Biochemist: The target is a RimI-like ribosomal protein S18 acetylase from Bacillales.

Target sequence: MRLMFSHVNTAEETAEVARLAAEIWREYYVSIITIEQIDYMIDKYQSVPAITDQIQHQGYEYYLLHNDGSAVGYISARQEEGKLFLSKFYIGKEYRGRSYASQALAFLEKLCKDRNLSHIWLTVNRHNESSIAVYEKKGFRTVREQIADIGHGFVMDDFIMEKEIPVPH

Starting minibinder: QSLSEIFYDIYNNGAEGANDPELRELQRELRRLQKRKANGEGDAEELQREIDRVADKLFELMVFVF

Computed backbone of the complex, before any changes:
Amino acid sequence: MRLMFSHVNTAEETAEVARLAAEIWREYYVSIITIEQIDYMIDKYQSVPAITDQIQHQGYEYYLLHNDGSAVGYISARQEEGKLFLSKFYIGKEYRGRSYASQALAFLEKLCKDRNLSHIWLTVNRHNESSIAVYEKKGFRTVREQIADIGHGFVMDDFIMEKEIPVPH
Amino acid sequence: QSLSEIFYDIYNNGAEGANDPELRELQRELRRLQKRKANGEGDAEELQREIDRVADKLFELMVFVF
């Protein structure tokens, strides 16, 4: 089954992303934080106003993934200094395990090739061993470490991982 | 609870987020295989093939923590 990718531009498309975000967060993060905390985070970062601001003022691009007319997931990314920063890469629960993640990664690689972007990059908690192993298998490698102060004495201790995208001569 | 605290909890525990027994079993299998490889136990090429197989399955099942 081949996915179709839509660059998010309209209020209707933004609302669809927000609905998917709420559904995925409420399903995935409920074992870590409360539903009230999830809804607070969604309102702050993945609501219609938040996504609109990210697109209009922060340089983010959003893509909806469709299978036969059904929205199955979404991606958010930002082009930075000749590279593509991958921010969100979410597949809905009922659509996982169907090679849609592989198709989404291939889409991002083609996007980079078409735009002459040399790498896809991401951040990951240095202790998230399973994600790091997955990213390594998909061709990412750790290129540096980054500590980010997120306030109130909390820090994020990240690896920065990059996947090189071969550009045609 | 502050926004920073909520974000930190997600950040530190997100790999174990989904209530999915298949995902959790694959994560445990990956850790066992990586430990065996790091310890030099068994055939390194065969271990790497098994690690790759599990990583491919995980990629299709995970929500990727930002």

Structural biologist: All the structures and outcomes here are predictions, so real binding may differ.

Biochemist: The first round mutates the binder with F59Y + V63H. F59, in helix 3, sits among the target's F89, A101, L105, V134 and K138, and loop residue V63 touches target Y28 and Y90.

Structural biologist: The pair is predicted to destabilize the complex severely. Y59 hydrogen-bonds to A101's backbone and H63 to R96, but Y59 loses F89. Burying polar groups in these largely hydrophobic sites may cost more than the bonds repay.

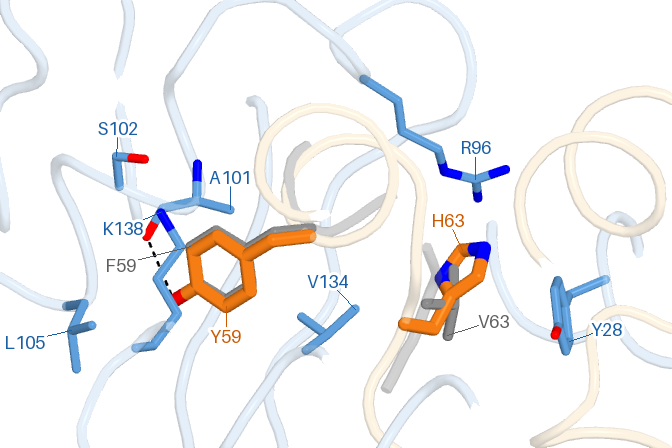
F59Y + V63H near target Y28, R96, A101 and L105, with old side chains gray, new ones orange and target residues blue. These views use one predicted model apiece and draw its polar contacts as dashes; a bond that most other predictions lack is treated as absent in the text.

Biochemist: The starting design remains our reference. What about S4A + F64K? S4, in helix 1, hydrogen-bonds to the backbone of target I150, while loop residue F64 meets target F89 and Y135.

Structural biologist: The modelled interface deteriorates. A4 still touches I150 but loses the bond. K64 gains a backbone bond to F89 and reaches L86, K88 and L122, yet leaves Y135. A charge probably suits this greasy patch poorly.

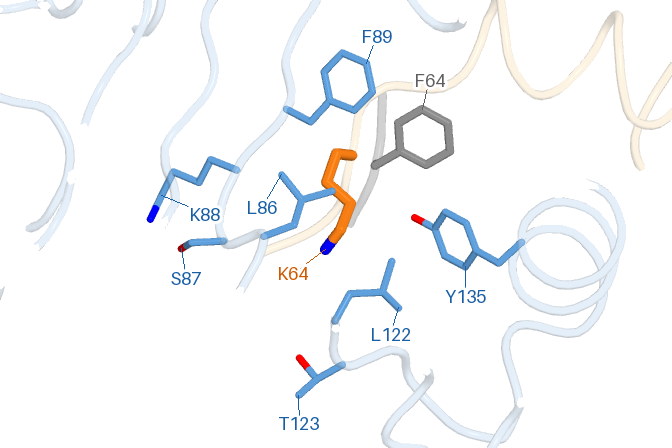
F64K beside target L86, F89, L122 and Y135.

Biochemist: Next is L3N + G14Y. L3, in helix 1, lies against the target's Y40, M41, K44 and Y45, and loop residue G14 only grazes the target.

Structural biologist: Predicted affinity is essentially unchanged, so neither is kept. N3 loses M41 but hydrogen-bonds to Y45, while Y14 touches Y29 and bonds to N128. Leucine seems dispensable at position 3, unless the tyrosine compensates.

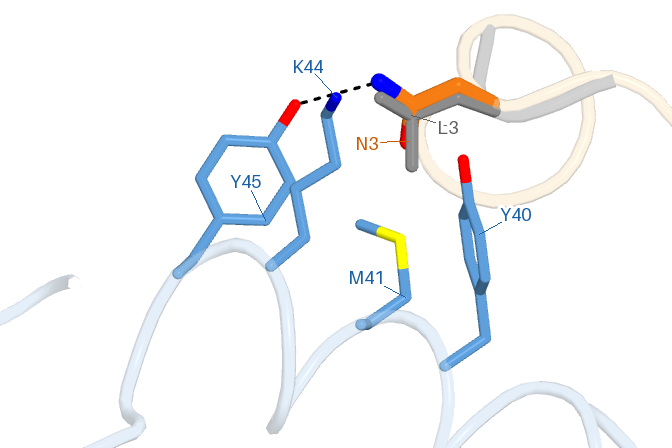
L3N beside target Y40, M41, K44 and Y45.

Biochemist: And N13F + F64I? N13, in helix 1, touches target I32, and F64 has its two aromatic partners.

Structural biologist: This is a predicted loss, although F13 adds Y28 and Y29, and I64 keeps F89 and Y135. A branched side chain may fit between those rings less well than a flat one, but the contacts don't settle it.

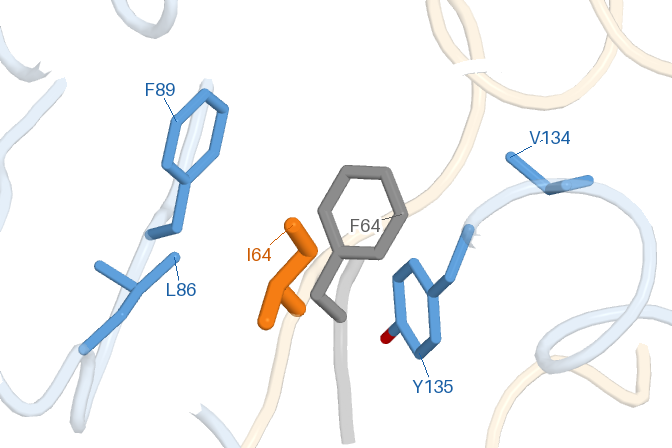
F64I beside target F89 and Y135.

Biochemist: Now F59V + E60F, both in helix 3. F59 occupies its hydrophobic pocket. E60 hydrogen-bonds to the target's backbone from S99 through S102, and to the S102 side chain.

Structural biologist: Predicted affinity decreases sharply, and the binder cannot be placed reliably, so any new contacts are uncertain. E60 appears to cap the start of a target helix, where exposed backbone NH groups welcome a carboxylate. Phenylalanine cannot do that, and valine would probably underfill the neighboring pocket.

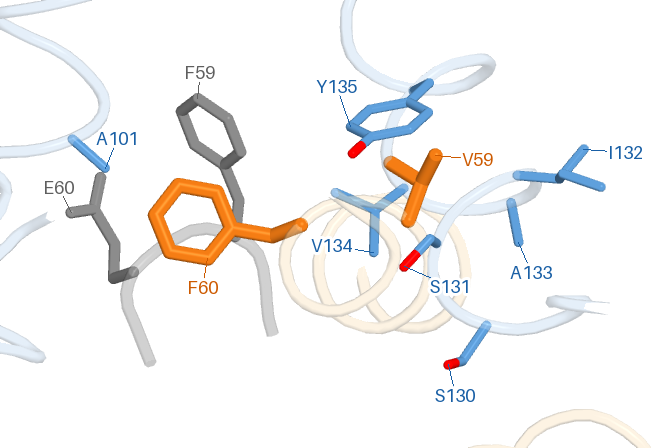
F59V + E60F laid onto the reference pose, near target A101, V134 and Y135.

Biochemist: What happens with L3A + Y11K? L3 has its helical partners, Y40 to Y45. Y11, also in helix 1, touches the target's N125, M156 and D158, with hydrogen bonds to N125, D157 and D158.

Structural biologist: The modelled interface improves greatly, making this the new reference. A3 retains K44 and Y45. K11 keeps M156, hydrogen-bonds to T123 and forms a salt bridge with D158. Pairing a positive charge with that acidic strand residue is a plausible reason, though the alanine may contribute too.

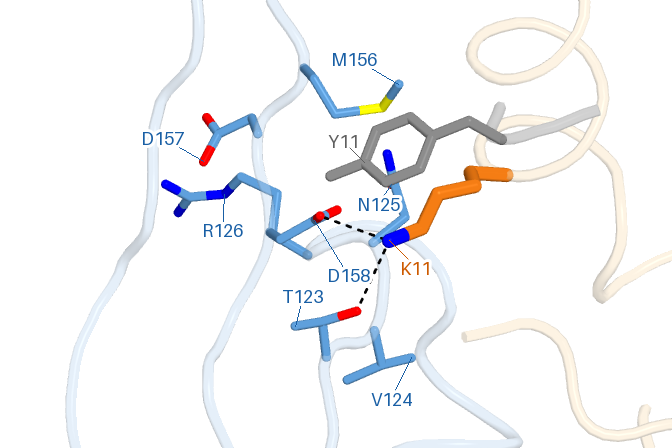
Y11K beside target T123, N125, M156 and D158.

Biochemist: On that background comes E5Q + E60G. E5, in helix 1, skims target I150, H152 and F154, while E60 caps the helix.

Structural biologist: A large predicted loss follows. Q5 bonds to H152, but G60 keeps only the backbone bond to G97. Losing the whole network from S99 to S102 is the likely cause.

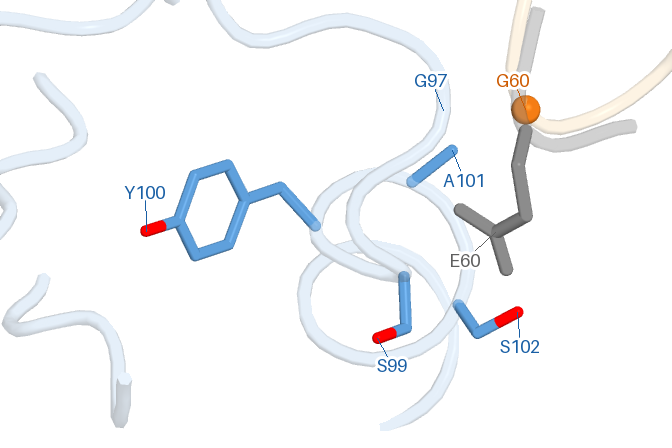
E60G beside target G97 and S99 to S102.

Biochemist: How about A15R + E60K? Loop residue A15 rests against target N128, and E60 holds that same network.

Structural biologist: These are predicted to impair binding heavily. R15 makes only glancing contact, and K60 retains just G97. Lysine cannot accept the hydrogen bonds, and its charge should be unwelcome at the positive end of a helix.

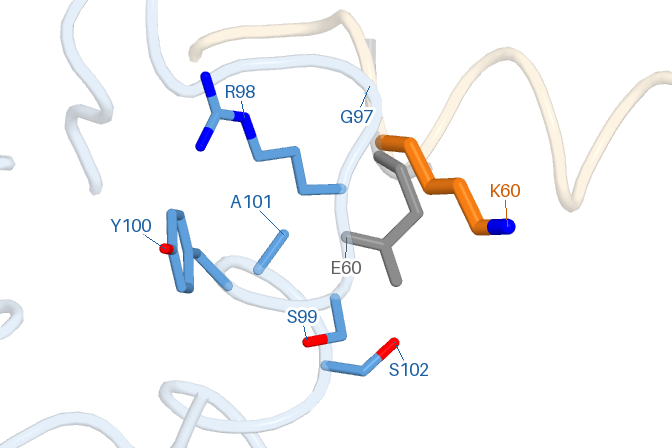
E60K beside target G97 and S99 to S102.

Biochemist: Then A3L + G17Y. A3 touches target K44 and Y45, and the backbone of loop residue G17 bonds to target Y28.

Structural biologist: Predicted affinity falls steeply. L3 regains Y40 and M41, and Y17 meets I32, but the backbone bonds from binder G14 and G17 to Y28 disappear. The loop may need glycine's flexibility, though restoring leucine could also hurt.

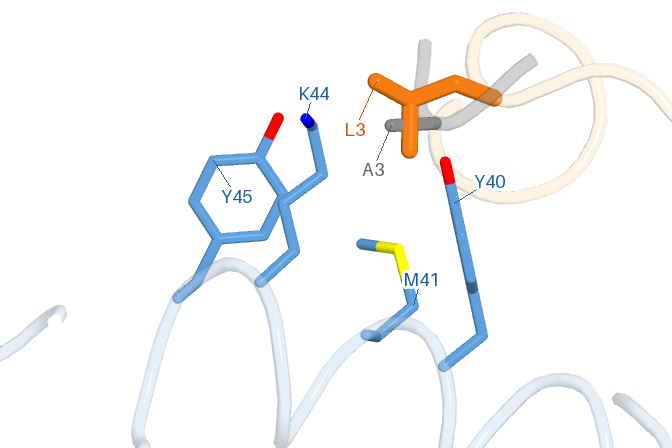
A3L beside target Y40, M41, K44 and Y45.

Biochemist: What of E5Q + A55L? E5 is peripheral, and A55, in helix 3, faces the target's V134 and K137.

Structural biologist: They are predicted to stabilize the complex, and both enter the reference. L55 adds A133 to those partners, while Q5 merely brushes F154. Fuller hydrophobic coverage of the target helix probably helps, although removing the charge at position 5 might also matter.

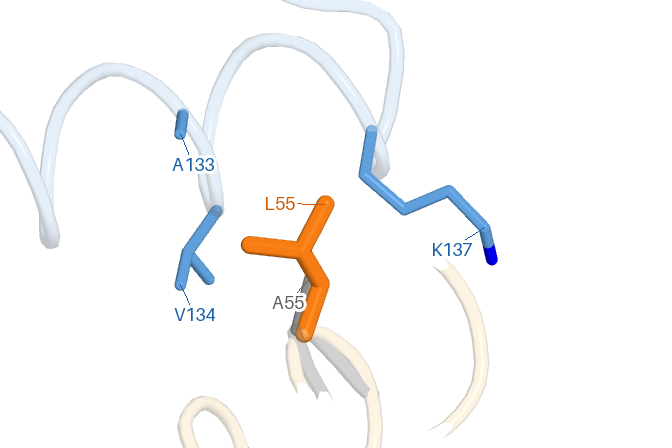
A55L beside target A133, V134 and K137.

Biochemist: Next, V63P + F66P in the binder's tail. V63 touches target Y28 and Y90. F66 now nestles among target L86, S87, K88, F89, L122 and Y135.

Structural biologist: The modelled interface deteriorates. P63 keeps both tyrosines, but P66 trades that cluster for backbone bonds to K88 and Y90. These probably cannot replace a buried ring, and two prolines also constrain the tail.

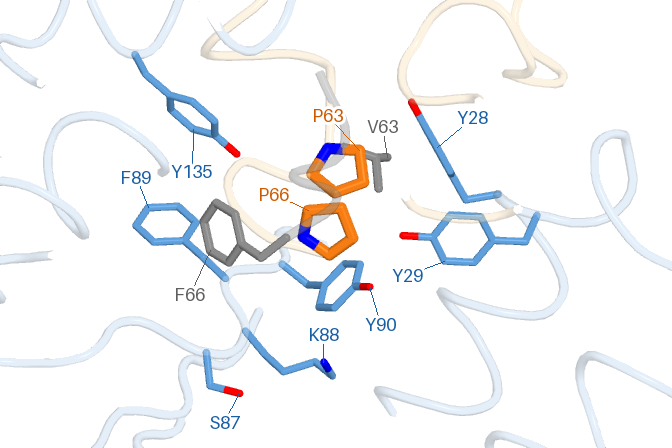
V63P + F66P near target Y28, K88, F89 and Y90.

Biochemist: And L30F + F66P? L30, in helix 2, touches target S130, and F66 sits in its cluster.

Structural biologist: Predicted affinity decreases. F30 adds A133, while P66 has only a backbone bond to K88. Two losses sharing F66P suggest that the terminal ring matters.

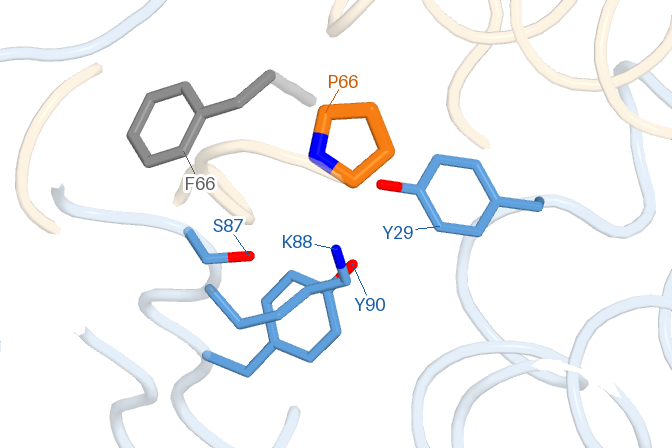
F66P near target S87, K88 and Y90, with the old binder laid onto the new pose.

Biochemist: Suppose we take L30F + F64K. L30 meets S130 as before, and F64 contacts target F89, A101 and Y135.

Structural biologist: That is predicted to impair binding. F30 again reaches A133. K64 touches L122 and bonds to the backbones of F89 and T123, but gives up A101 and Y135. Lost aromatic packing would fit the earlier lysine result, though L30F could share the blame.

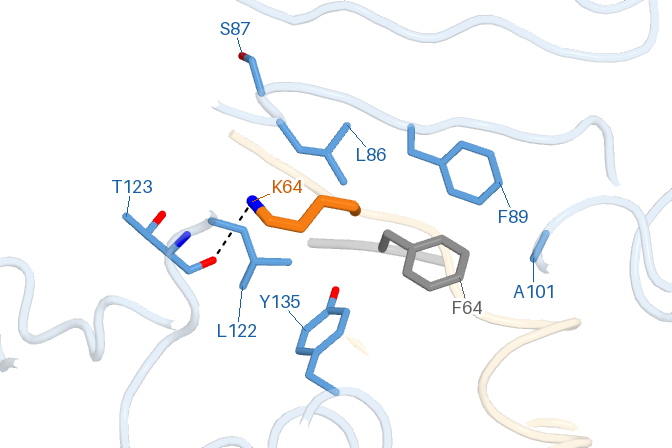
F64K beside target F89, A101, T123 and Y135.

Biochemist: Now D9L + I10M, in helix 1. D9 hardly reaches target I32 and I33, whereas I10 lies against target W25, Y29 and I33.

Structural biologist: The modelled interface holds steady, and the reference stands. L9 engages I33, and M10 adds M41 to the existing partners. This patch seems to tolerate another hydrophobic shape without rewarding the extra contact.

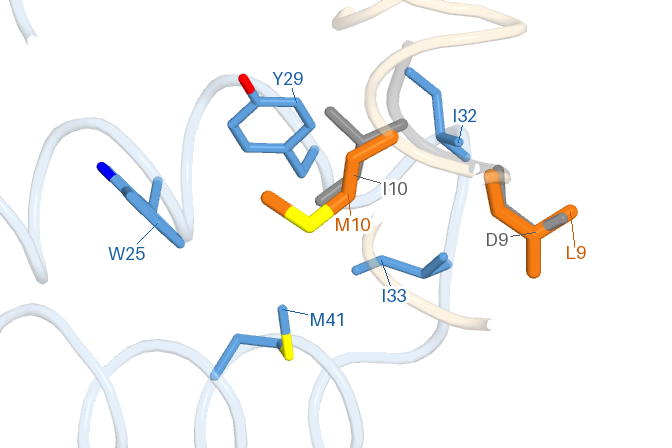
D9L + I10M near target W25, Y29, I33 and M41.

Biochemist: What about I6S + E60F? I6, in helix 1, is surrounded by the target's I33, Q37, Y40 and M41, and E60 provides the cap.

Structural biologist: The complex is predicted to be much less stable. S6 retains only M41. F60 stays against G97 and S99 but loses every capping bond. Each mutation plausibly removes an anchor, one hydrophobic and one polar.

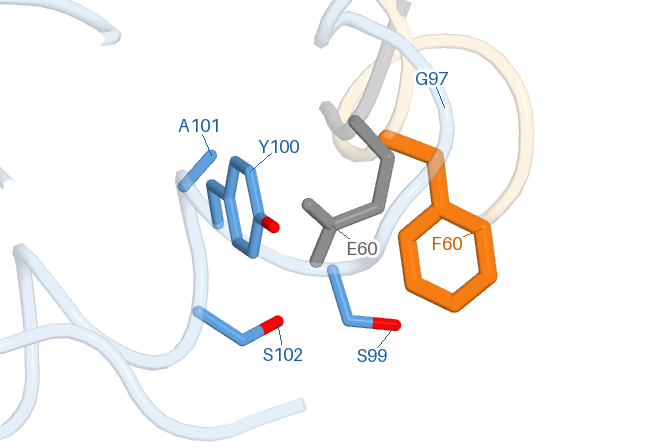
E60F beside target G97 and S99 to S102.

Biochemist: Then Q5W + M62E. Q5 just brushes target F154, and M62, in the tail, lies against target S131, V134 and Y135.

Structural biologist: The predicted loss is large. W5 reaches I150 and H152, but E62 keeps only faint contact with Y28 and S131. A carboxylate is probably a poor substitute for methionine on that mostly nonpolar surface.

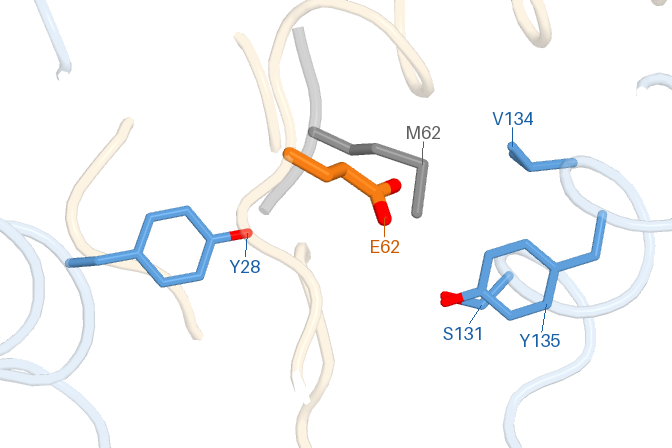
M62E near target Y28, S131, V134 and Y135.

Biochemist: How does K11R + F66L fare? K11 touches target M156 and bonds to T123 and D158, while F66 fills its cluster.

Structural biologist: Predicted affinity drops. R11 preserves M156 and the salt bridge but loses T123, and L66 contacts only S87 and L122. Keeping charge and hydrophobicity is apparently not enough, so shape may matter at either site.

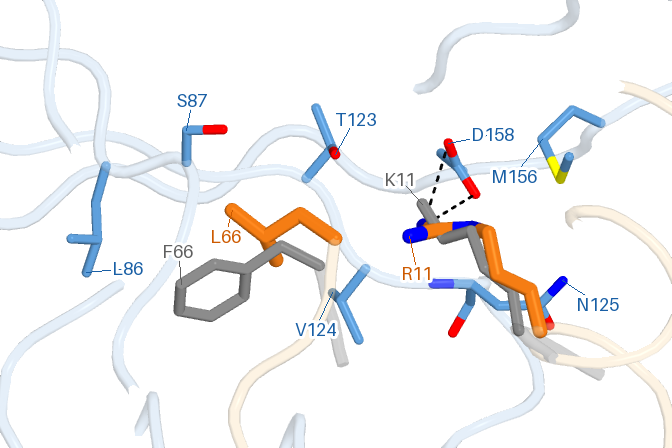
K11R + F66L near target S87, T123, M156 and D158.

Biochemist: And E16D + F64W? Loop residue E16 grazes target Y28, and F64 sits against target F89, A101 and Y135.

Structural biologist: The modelled interface deteriorates badly. D16 bonds to S130. W64 adds L86, L122 and F140 but leaves A101, and binder E60 and L61 lose packing against target G97. The larger ring may displace the end of helix 3, though E16D cannot be excluded.

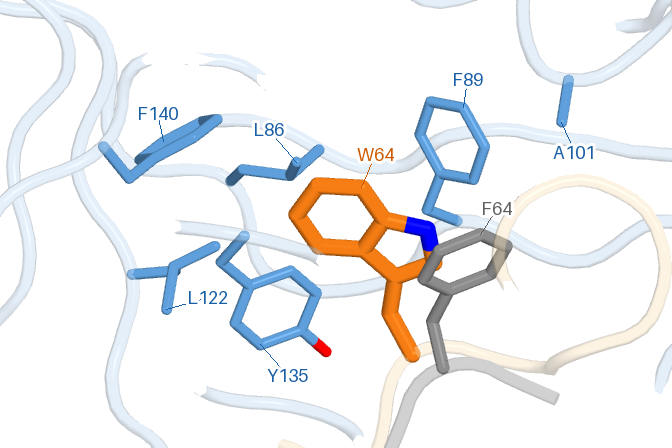
F64W beside target L86, F89, L122, Y135 and F140.

Biochemist: Which design is best overall?

Structural biologist: The one carrying L3A + E5Q + Y11K + A55L. Its interface is confidently modelled, and it is a large predicted gain over the start.

Final sequence: QSASQIFYDIKNNGAEGANDPELRELQRELRRLQKRKANGEGDAEELQREIDRVLDKLFELMVFVF

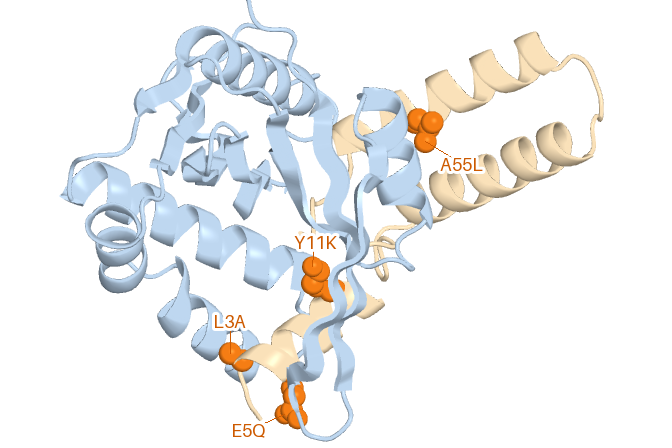
The final complex, with the target pale blue, the binder pale orange and side chains that differ from the start as orange spheres.

Biochemist: So what does this target want from a binder?

Structural biologist: Mutations came in pairs, so individual preferences are inferences. The predictions most consistently favor glutamate at binder position 60, capping the target helix around S99 to S102. Around it they favor hydrophobic side chains: leucine at 55 and methionine at 62 against target V134, phenylalanine at 59 near L105, and phenylalanines at 64 and 66 against F89 and Y135.

In helix 1, they favor hydrophobic residues at 6 and 10 against target I33, and lysine at 11 to meet D158 and T123. Alanine suffices at 3, and glycine at 17 may help the loop reach Y28.

They disfavor replacing E60, putting charges at 62 or 64, resizing the phenylalanines and placing proline at 66. Extra contacts rarely bring a predicted gain when one of these anchors is disturbed.